Designing an antibody Fv against ribosomal protein uS8

A binder at this site must cover a surface that is mostly loop and chemically mixed. Exposed leucines lie among threonines, backbone polar groups and positively charged side chains, and burying any polar group costs it its water. The target is bacterial small ribosomal subunit protein uS8.

Target sequence: MNTDPIADFLTRVRNASSARKKVVEIPASNTKKAMTKILFEKGYISNYKFEEDDKQGVIKIALKYNPSTKTPAITKLQRISSPGLRKYSNSKELPRVLNGLGIAIVSTSKGVVTDKEARTQNIGGEVLCYVY

Starting Fv: VH: DVQLQESGPSLVKPSQTLSLTCSVTGDSDSIPAWSWIRKFPGNRLEYMGYVFLNGRSKYNPSLKSRISITRDTSKNQYYLDLNSVTTEDTATYYCANAYLDYWGQGTLVTVSA VL: DIVLTQSPATLSVTPGNSVSLSCRASQSIVDDLHWYQQKSHESPRLLIKAADELASGIPSRFSGSGSGTDFTLSINSVETEDFGMYFCQQAQTFPLTFGGGTKLEIK

Predicted starting complex, target first:
């Protein structure tokens, strides 16, 4: 079993983006699905699909590139909290990624949200990753 | 420390393209994105957009079809192009890092016939 | 776009007195509000981050407060070097936007 499924998710997306692949497939989980929805809503990926299989299911992500420059929409995916060193923050101290030009994905008691959504709801949580 | 310097023409005619260069010196390795901001007569500031080191950019919708922000990482230079200018584009133009805590000195560009 | 309204437009003060500058946002920006000083012929200088965090190298006579839509920059015992323009800026929503500014001038 993967000891850090979130790091695996981020690594698969990062590697596929660096290789300029059109689609990446990742074993599903509820946290990974929620993270995928945020990446889509914030414009980092062009589309996604959740498919059933006889296990946990599969996430298919259509990666996004600038049509003329071929530049990936994702510049960086940085794992913050890990099983070896968990990173928690209250709403006041949640990080601001590049003065708001990026996002932090936060796992909270009310679900997986961005740093901005967490601050709006005045809740803290586990800082999963930075995206920009 | 990081130092930024804007350069380019001070006078541009209407309908032409305004082109400016931001030259960055000093310890900039940890800053992955750079911005352009302008200040109009009357002290109104407008955020124009940004570019990441990998070339990804995003622009204020008010400027979307007229603006291009690019970079040359080998020269550590960042460029602003604004097409089809009018007298309403007369402003002091600044480059800054993504955190907006390091700014250039600014360069006044006048657009006049 | 989020509109930031600063008041007053001009504030005249005798050095040694204290002042407060107001910034109001058109919708909640939580605490994602930043303050800048700009003196004549200089670039903007960051004073306050995230409503109340003093930026590096900024004198402690400056302070910020507020959340949601109403924010205040306070200058305790104004010094002659403090005269100039003050801008608020939000980073909650792209595009980043600035207030119209408050001019602090000698009385």
């Amino acid at each position: 079993m993967n000891t850090d499924p979130i790091a695996d998710f981020l690594t698969r997306v990062r590697n596929a983006s660096s290789a300029r692949k059109k689609v990446v497939e990742i074993p599903a989980s509820n946290t990974k699905k929620a993270m995928t929805k945020i990446l889509f809503e914030k414009g980092y990926i062009s589309n996604y699909k959740f498919e059933e299989d006889d296990k946990q299911g599969v996430i298919k992500i259509a990666l996004k590139y600038n049509p003329s420059t071929k530049t990936p929409a994702i510049t960086k995916l940085q794992r913050i909290s890990s099983p070896g060193l968990r990173k928690y923050s209250n709403s006041k101290e949640l990080p601001r990624v590049l003065n708001g030009l990026g996002i932090a994905i936060v796992s909270t008691s009310k679900g997986v949200v961005t740093d901005k959504e967490a601050r709006t709801q005045n809740i803290g949580g586990e800082v999963l990753c930075y995206v920009y | 420390d990081v130092q930024l310097q804007e350069s380019g023409p001070s006078l541009v005619k209407p309908s032409q393209t305004l082109s400016l260069t931001c030259s960055v010196t000093g310890d900039s390795d940890s800053i992955p994105a750079w911005s352009w901001i302008r200040k109009f007569p009357g002290n109104r500031l407008e955020y124009m957009g940004y570019v990441f080191l990998n070339g990804r950019s995003k622009y204020n919708p008010s400027l979307k079809s007229r603006i291009s922000i690019t970079r040359d990482t080998s020269k550590n230079q960042y460029y602003l192009d604004l097409n089809s200018v009018t007298t309403e584009d007369t402003a002091t133009y600044y480059c800054a890092n993504a955190y907006l805590d390091y700014w250039g000195q600014g360069t006044l560009v006048t657009v006049s016939a | 776009d989020i509109v930031l309204t600063q008041s007053p437009a001009t504030l005249s003060v005798t050095p040694g007195n204290s002042v407060s500058l107001s910034c109001r946002a058109s919708q909640s920006i939580v605490d994602d509000l930043h303050w800048y000083q700009q003196k004549s012929h200089e670039s903007p200088r960051l004073l306050i981050k995230a409503a109340d965090e003093l930026a590096s190298g900024i004198p402690s006579r400056f302070s910020g407060s507020g959340s949601g839509t109403d924010f205040t920059l306070s200058i305790n015992s104004v010094e002659t070097e403090d005269f100039g323009m003050y801008f608020c800026q939000q980073a909650q929503t792209f595009p980043l936007t600035f207030g119209g500014g408050t001019k602090l001038e000698i009385k």

Numbering runs sequentially along each chain. Binder residues are marked VH or VL, and unmarked residues belong to the target. All structures and binding effects here are computed, and none is measured. The starting Fv is our first lead.

1. The predicted binding verdict for VH F52->H, VH Y99->W and VL A50->T is much worsened. In the current lead, VH F52 rests against T75, L98 and Y132, VH Y99 meets L98, and VL A50 grazes R96. The new design has no reliable pose, so we cannot trace the loss to one swap.

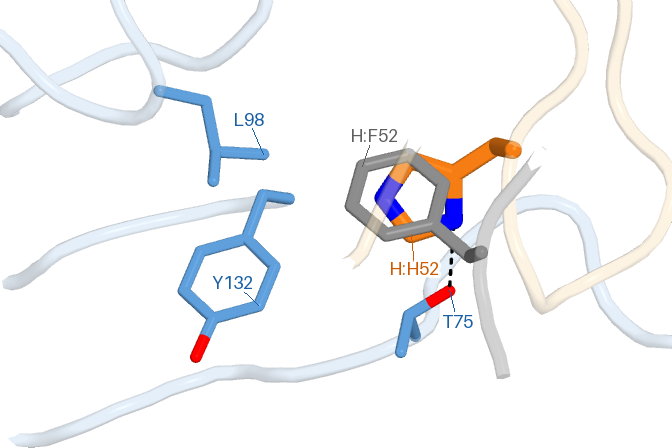
VH F52->H beside target T75, L98 and Y132, with the old side chain gray, the new one orange and target residues blue. These views use one predicted model apiece and draw its polar contacts as dashes; the discussion ignores those that don't recur across predictions.

2. For VH L53->F, VH Y99->D and VL E53->T, the predicted affinity class is improved. VH D99 trades the tyrosine's contact with L98 for a hydrogen bond to the N99 backbone, a natural job for a carboxylate. VH F53 reaches T75 and VL T53 brushes K92, where neither predecessor made steady contact. All three carry forward into the current lead.

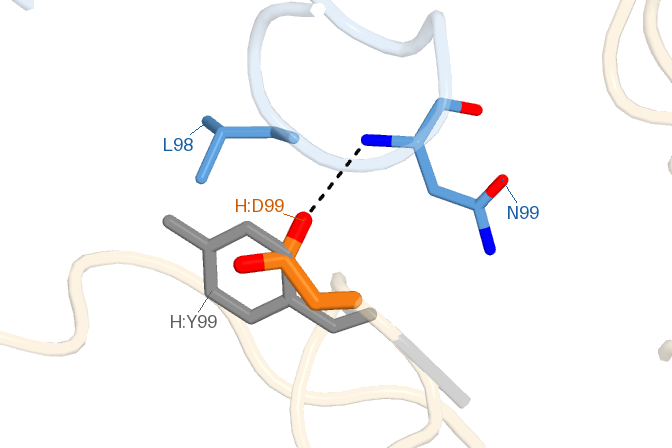
VH Y99->D beside target L98 and N99.

3. Here is the takeaway for VH N54->G, VH R56->S and VL Q92->K: predicted binding deteriorates sharply. The shortened CDR-H2 residues only skim the target, giving up close contact with T75 and the arginine's hydrogen bonds to T75 and the A73 backbone. This probably outweighs the gains, which include hydrogen bonds from VL K92 to T120 and from VL H34 to N99.

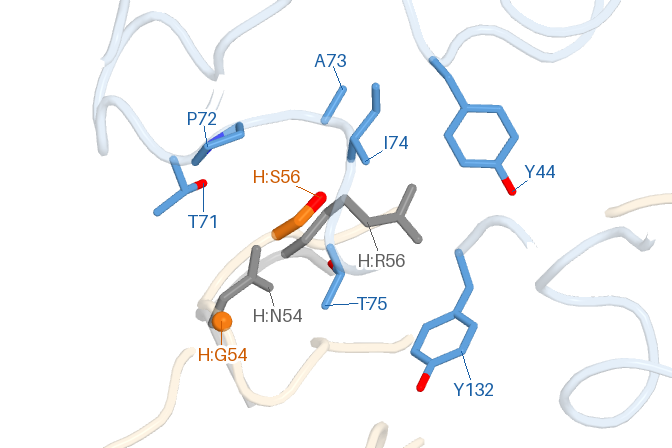
VH R56->S and VH N54->G near target T71, P72, A73 and T75.

4. With VH F52->H and VH R56->S, the binder's modelled hold loosens greatly. The smaller, more polar histidine keeps T75 and Y132 but loses L98. Serine bonds to T75 but lacks the arginine's reach to A73. New VL contacts with N99 and L101 apparently cannot compensate.

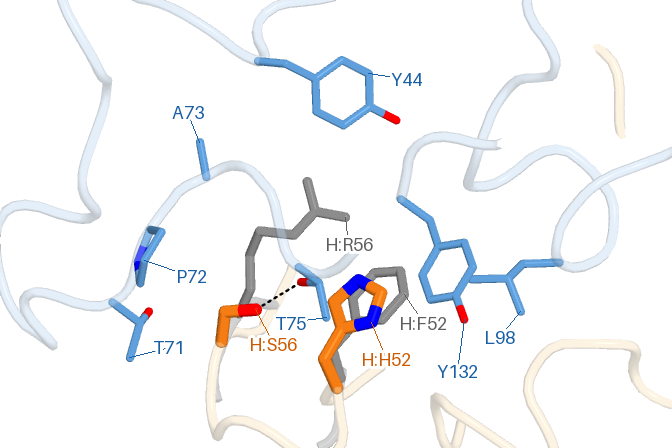
VH R56->S and VH F52->H near target A73, T75, L98 and Y132.

5. The computed verdict on binding for VH F52->N, VH L100->Y and VL L96->N is far worse. Both leucines lightly touched N99, and the phenylalanine covered T75, L98 and Y132. No dependable pose emerges. Losing the ring is a plausible cause, but it is not isolated here.

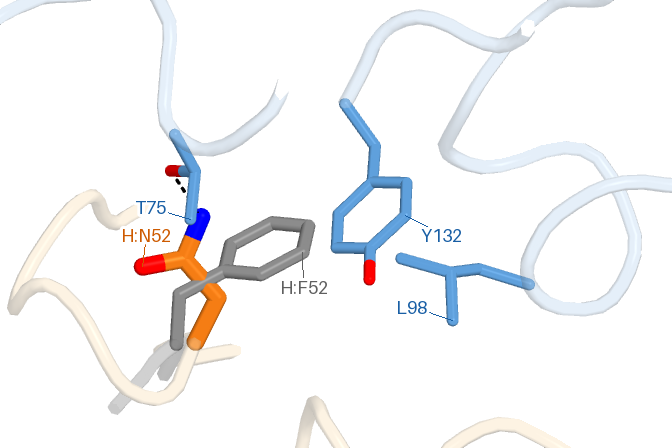
VH F52->N beside target T75, L98 and Y132.

6. Predicted affinity for VH G55->I is severely compromised. Glycine only grazed T71, whereas isoleucine presses against it, so the contacts do not explain the loss. Perhaps this loop needs a backbone shape that glycine adopts easily and a branched residue resists.

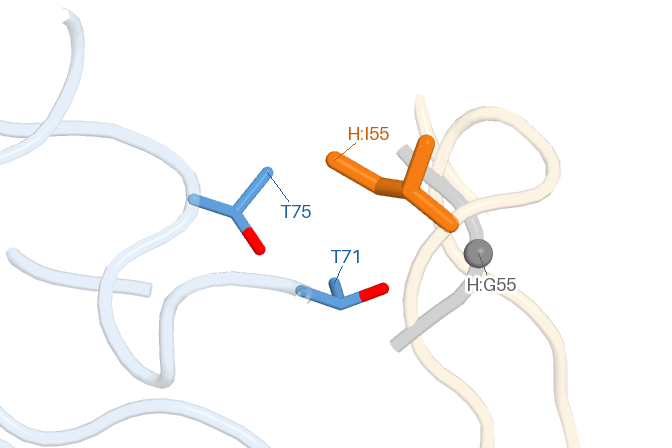
VH G55->I near target T71 and T75.

7. The takeaway for VH F53->N is that predicted binding holds about steady. The ring's contact with T75 disappears at little cost, suggesting that the gain in design 2 owes more to its other swaps. The current lead keeps phenylalanine.

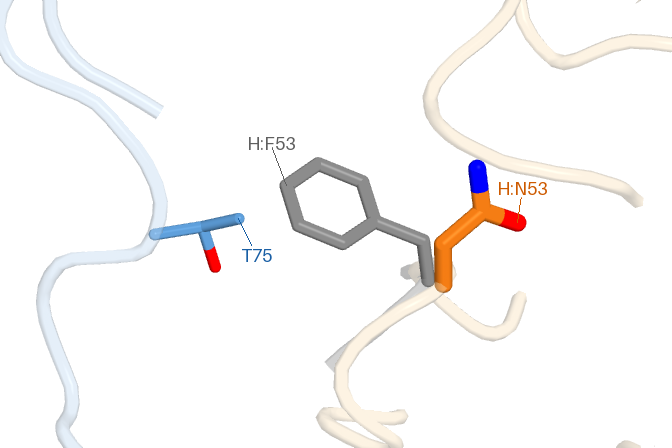
VH F53->N beside target T75.

8. With VH F52->Y, the predicted hold is essentially unchanged. Tyrosine retains the six-membered ring and meets the same T75, L98 and Y132. Elsewhere, VL L96 gains contact with L101 while VH R56 loses its hydrogen bond to T75. The current lead stands.

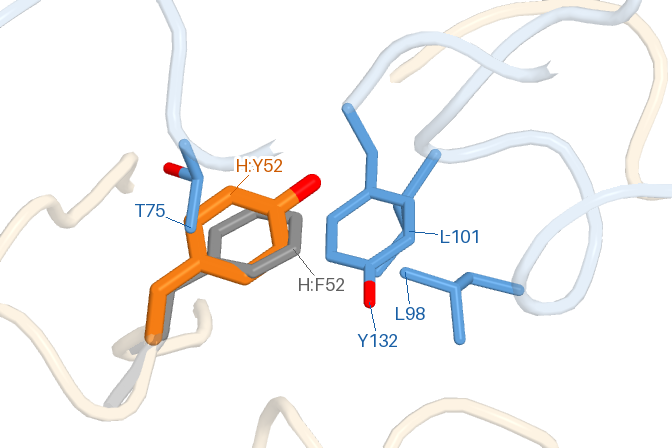
VH F52->Y among target T75, L98, L101 and Y132.

9. For VH F52->L and VL L96->V, the predicted binding verdict is worsened. Leucine touches T75 and Y132 but misses L98, valine drops the faint contact with N99, and VH R56 loses its bond to T75. A hydrophobic chain may be an imperfect substitute for a flat ring, although either swap could contribute.

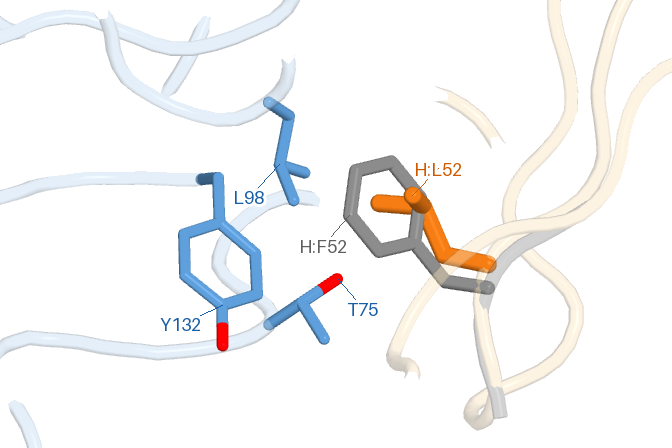
VH F52->L beside target T75, L98 and Y132.

10. The computed affinity class for VH A98->P is improved. Proline keeps alanine's contact with L98 and adds a hydrogen bond from its backbone to N99. Its compact, rigid ring may set CDR-H3 in a shape that suits this target loop. This design becomes the current lead.

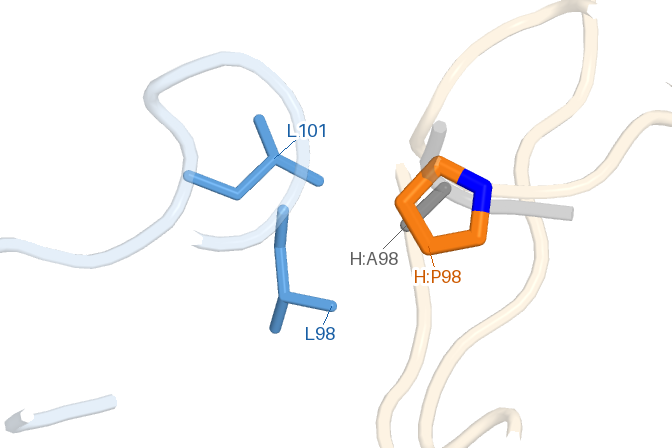
VH A98->P near target L98 and L101.

11. For VH I31->G and VL Q92->E, the takeaway is that expected binding deteriorates. Glutamate keeps the backbone hydrogen bond to K116 and now lies against that lysine, while VH position 31 makes no steady contact in either form. These contacts leave the loss unexplained, though glycine might make CDR-H1 too flexible.

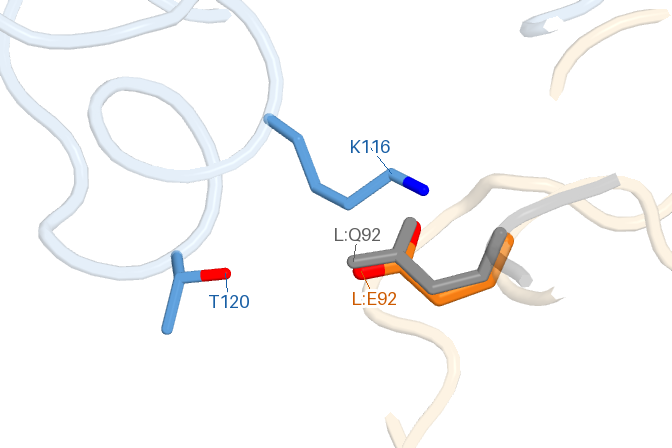
VL Q92->E near target K116 and T120.

12. With VH P32->N, VH F52->P and VL D32->G, the predicted hold loosens drastically. The swaps remove two rings that sit against L98 and Y132, along with the carboxylate of a salt bridge to R96. No trustworthy pose remains to show which matters most.

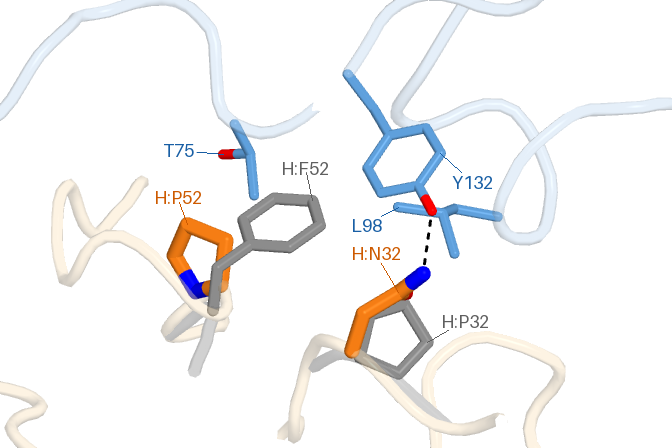
VH P32->N and VH F52->P near target T75, L98 and Y132.

13. The modelled binding verdict for VH Y50->N and VH S57->T is improved. Asparagine touches L101 as tyrosine did, and VH position 57 still has no steady target contact. VH F52 even loses L98, and VH R56 its bond to T75, so the contacts do not account for the gain. Both swaps join the current lead.

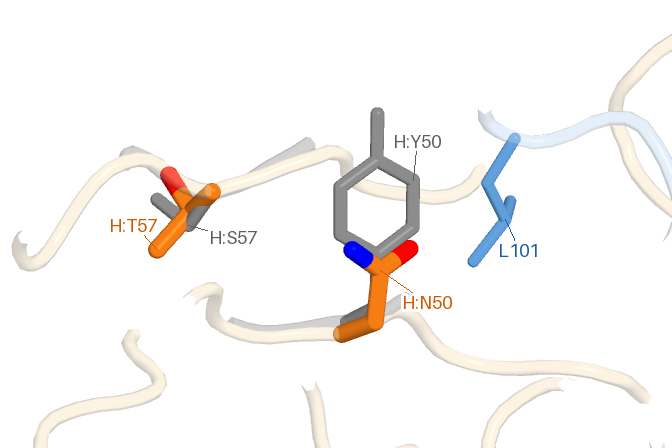
VH Y50->N and VH S57->T, with target L101.

14. For VH F52->Q, predicted affinity is heavily compromised. Glutamine keeps touching T75 and adds a hydrogen bond to it, but abandons Y132, while VH N50 slips off L101. This lone swap suggests that a polar bond cannot replace the ring's broad nonpolar face.

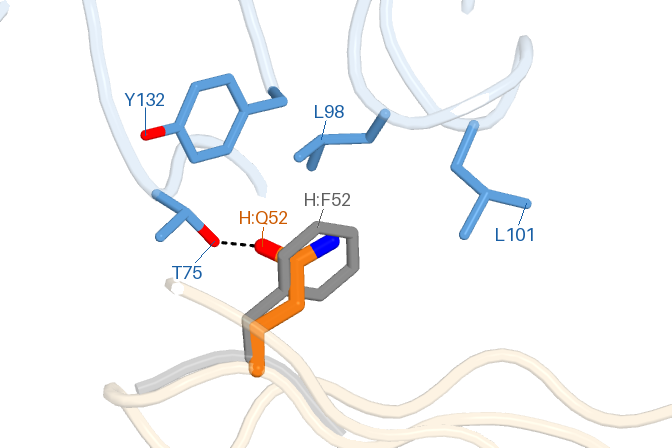
VH F52->Q among target T75, L98, L101 and Y132.

15. Here is the takeaway for VH F53->Y: computed binding stays roughly level. The ring still leans on T75, and its hydroxyl offers a hydrogen bond to that residue's backbone, perhaps merely replacing one made by water. The current lead is retained.

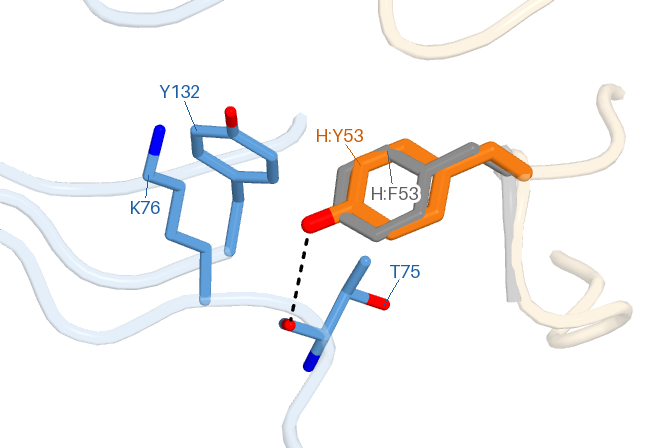
VH F53->Y near target T75, K76 and Y132.

16. With VH P98->F, the expected hold loosens greatly. The contact with L98 and the backbone bond to N99 both survive, and VH F52 gains L98 and L101. However, VH D99 loses its hydrogen bond to N99, and VL A50 its backbone bond to K92. The bulky ring probably shifts the fit where alanine and proline sit comfortably.

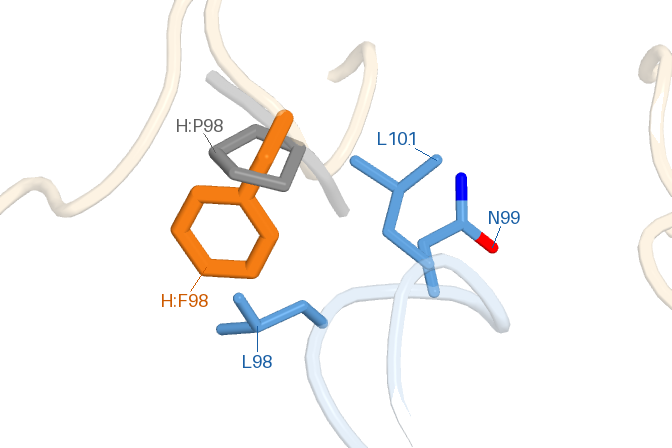
VH P98->F near target L98, N99 and L101.

The best overall is design 13, which combines the swaps of designs 2, 10 and 13 and is predicted to bind far better than the starting Fv.

Final Fv: VH: DVQLQESGPSLVKPSQTLSLTCSVTGDSDSIPAWSWIRKFPGNRLEYMGNVFFNGRTKYNPSLKSRISITRDTSKNQYYLDLNSVTTEDTATYYCANPDLDYWGQGTLVTVSA VL: DIVLTQSPATLSVTPGNSVSLSCRASQSIVDDLHWYQQKSHESPRLLIKAADTLASGIPSRFSGSGSGTDFTLSINSVETEDFGMYFCQQAQTFPLTFGGGTKLEIK

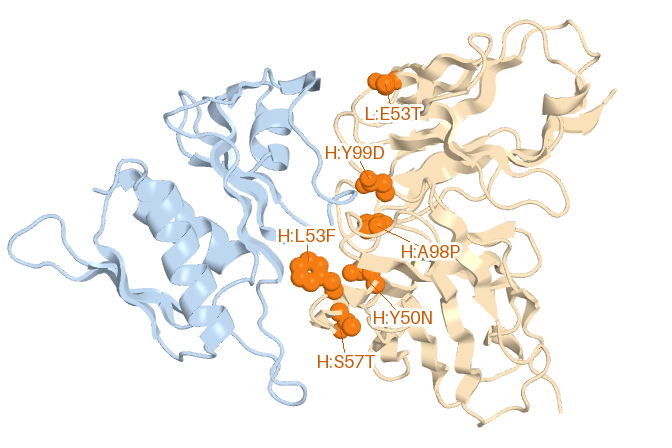
The whole final complex, with the target pale blue, the binder pale orange and side chains that differ from the start as orange spheres.

What does this target want? The predictions favor phenylalanine or tyrosine at VH 52, against T75 and Y132, with VH P32 covering L98 and Y132. Along L98 and N99 they favor compact proline at VH 98 and aspartate at VH 99, though the latter arrived with other swaps. The same caveat applies to VH N50, which shares L101 with VL F94. VH N54 and VH R56 supply hydrogen bonds to T75 and A73, while VH 53 accepts phenylalanine, tyrosine or asparagine.

The modelled light chain meets the target's positive charges with aspartates: VL D31 pairs with K92 and R96, VL D32 with R96, and VL D52 with K92. The backbones of VL A91 and VL Q92 bond to K116, and VL V30 rests on R119 and T120. None of these is tested alone.

The predictions argue against losing the six-membered ring at VH 52, adding bulk at VH G55 or VH P98, and, less certainly, shortening VH R56. An extra contact is not in itself a reason to expect tighter binding.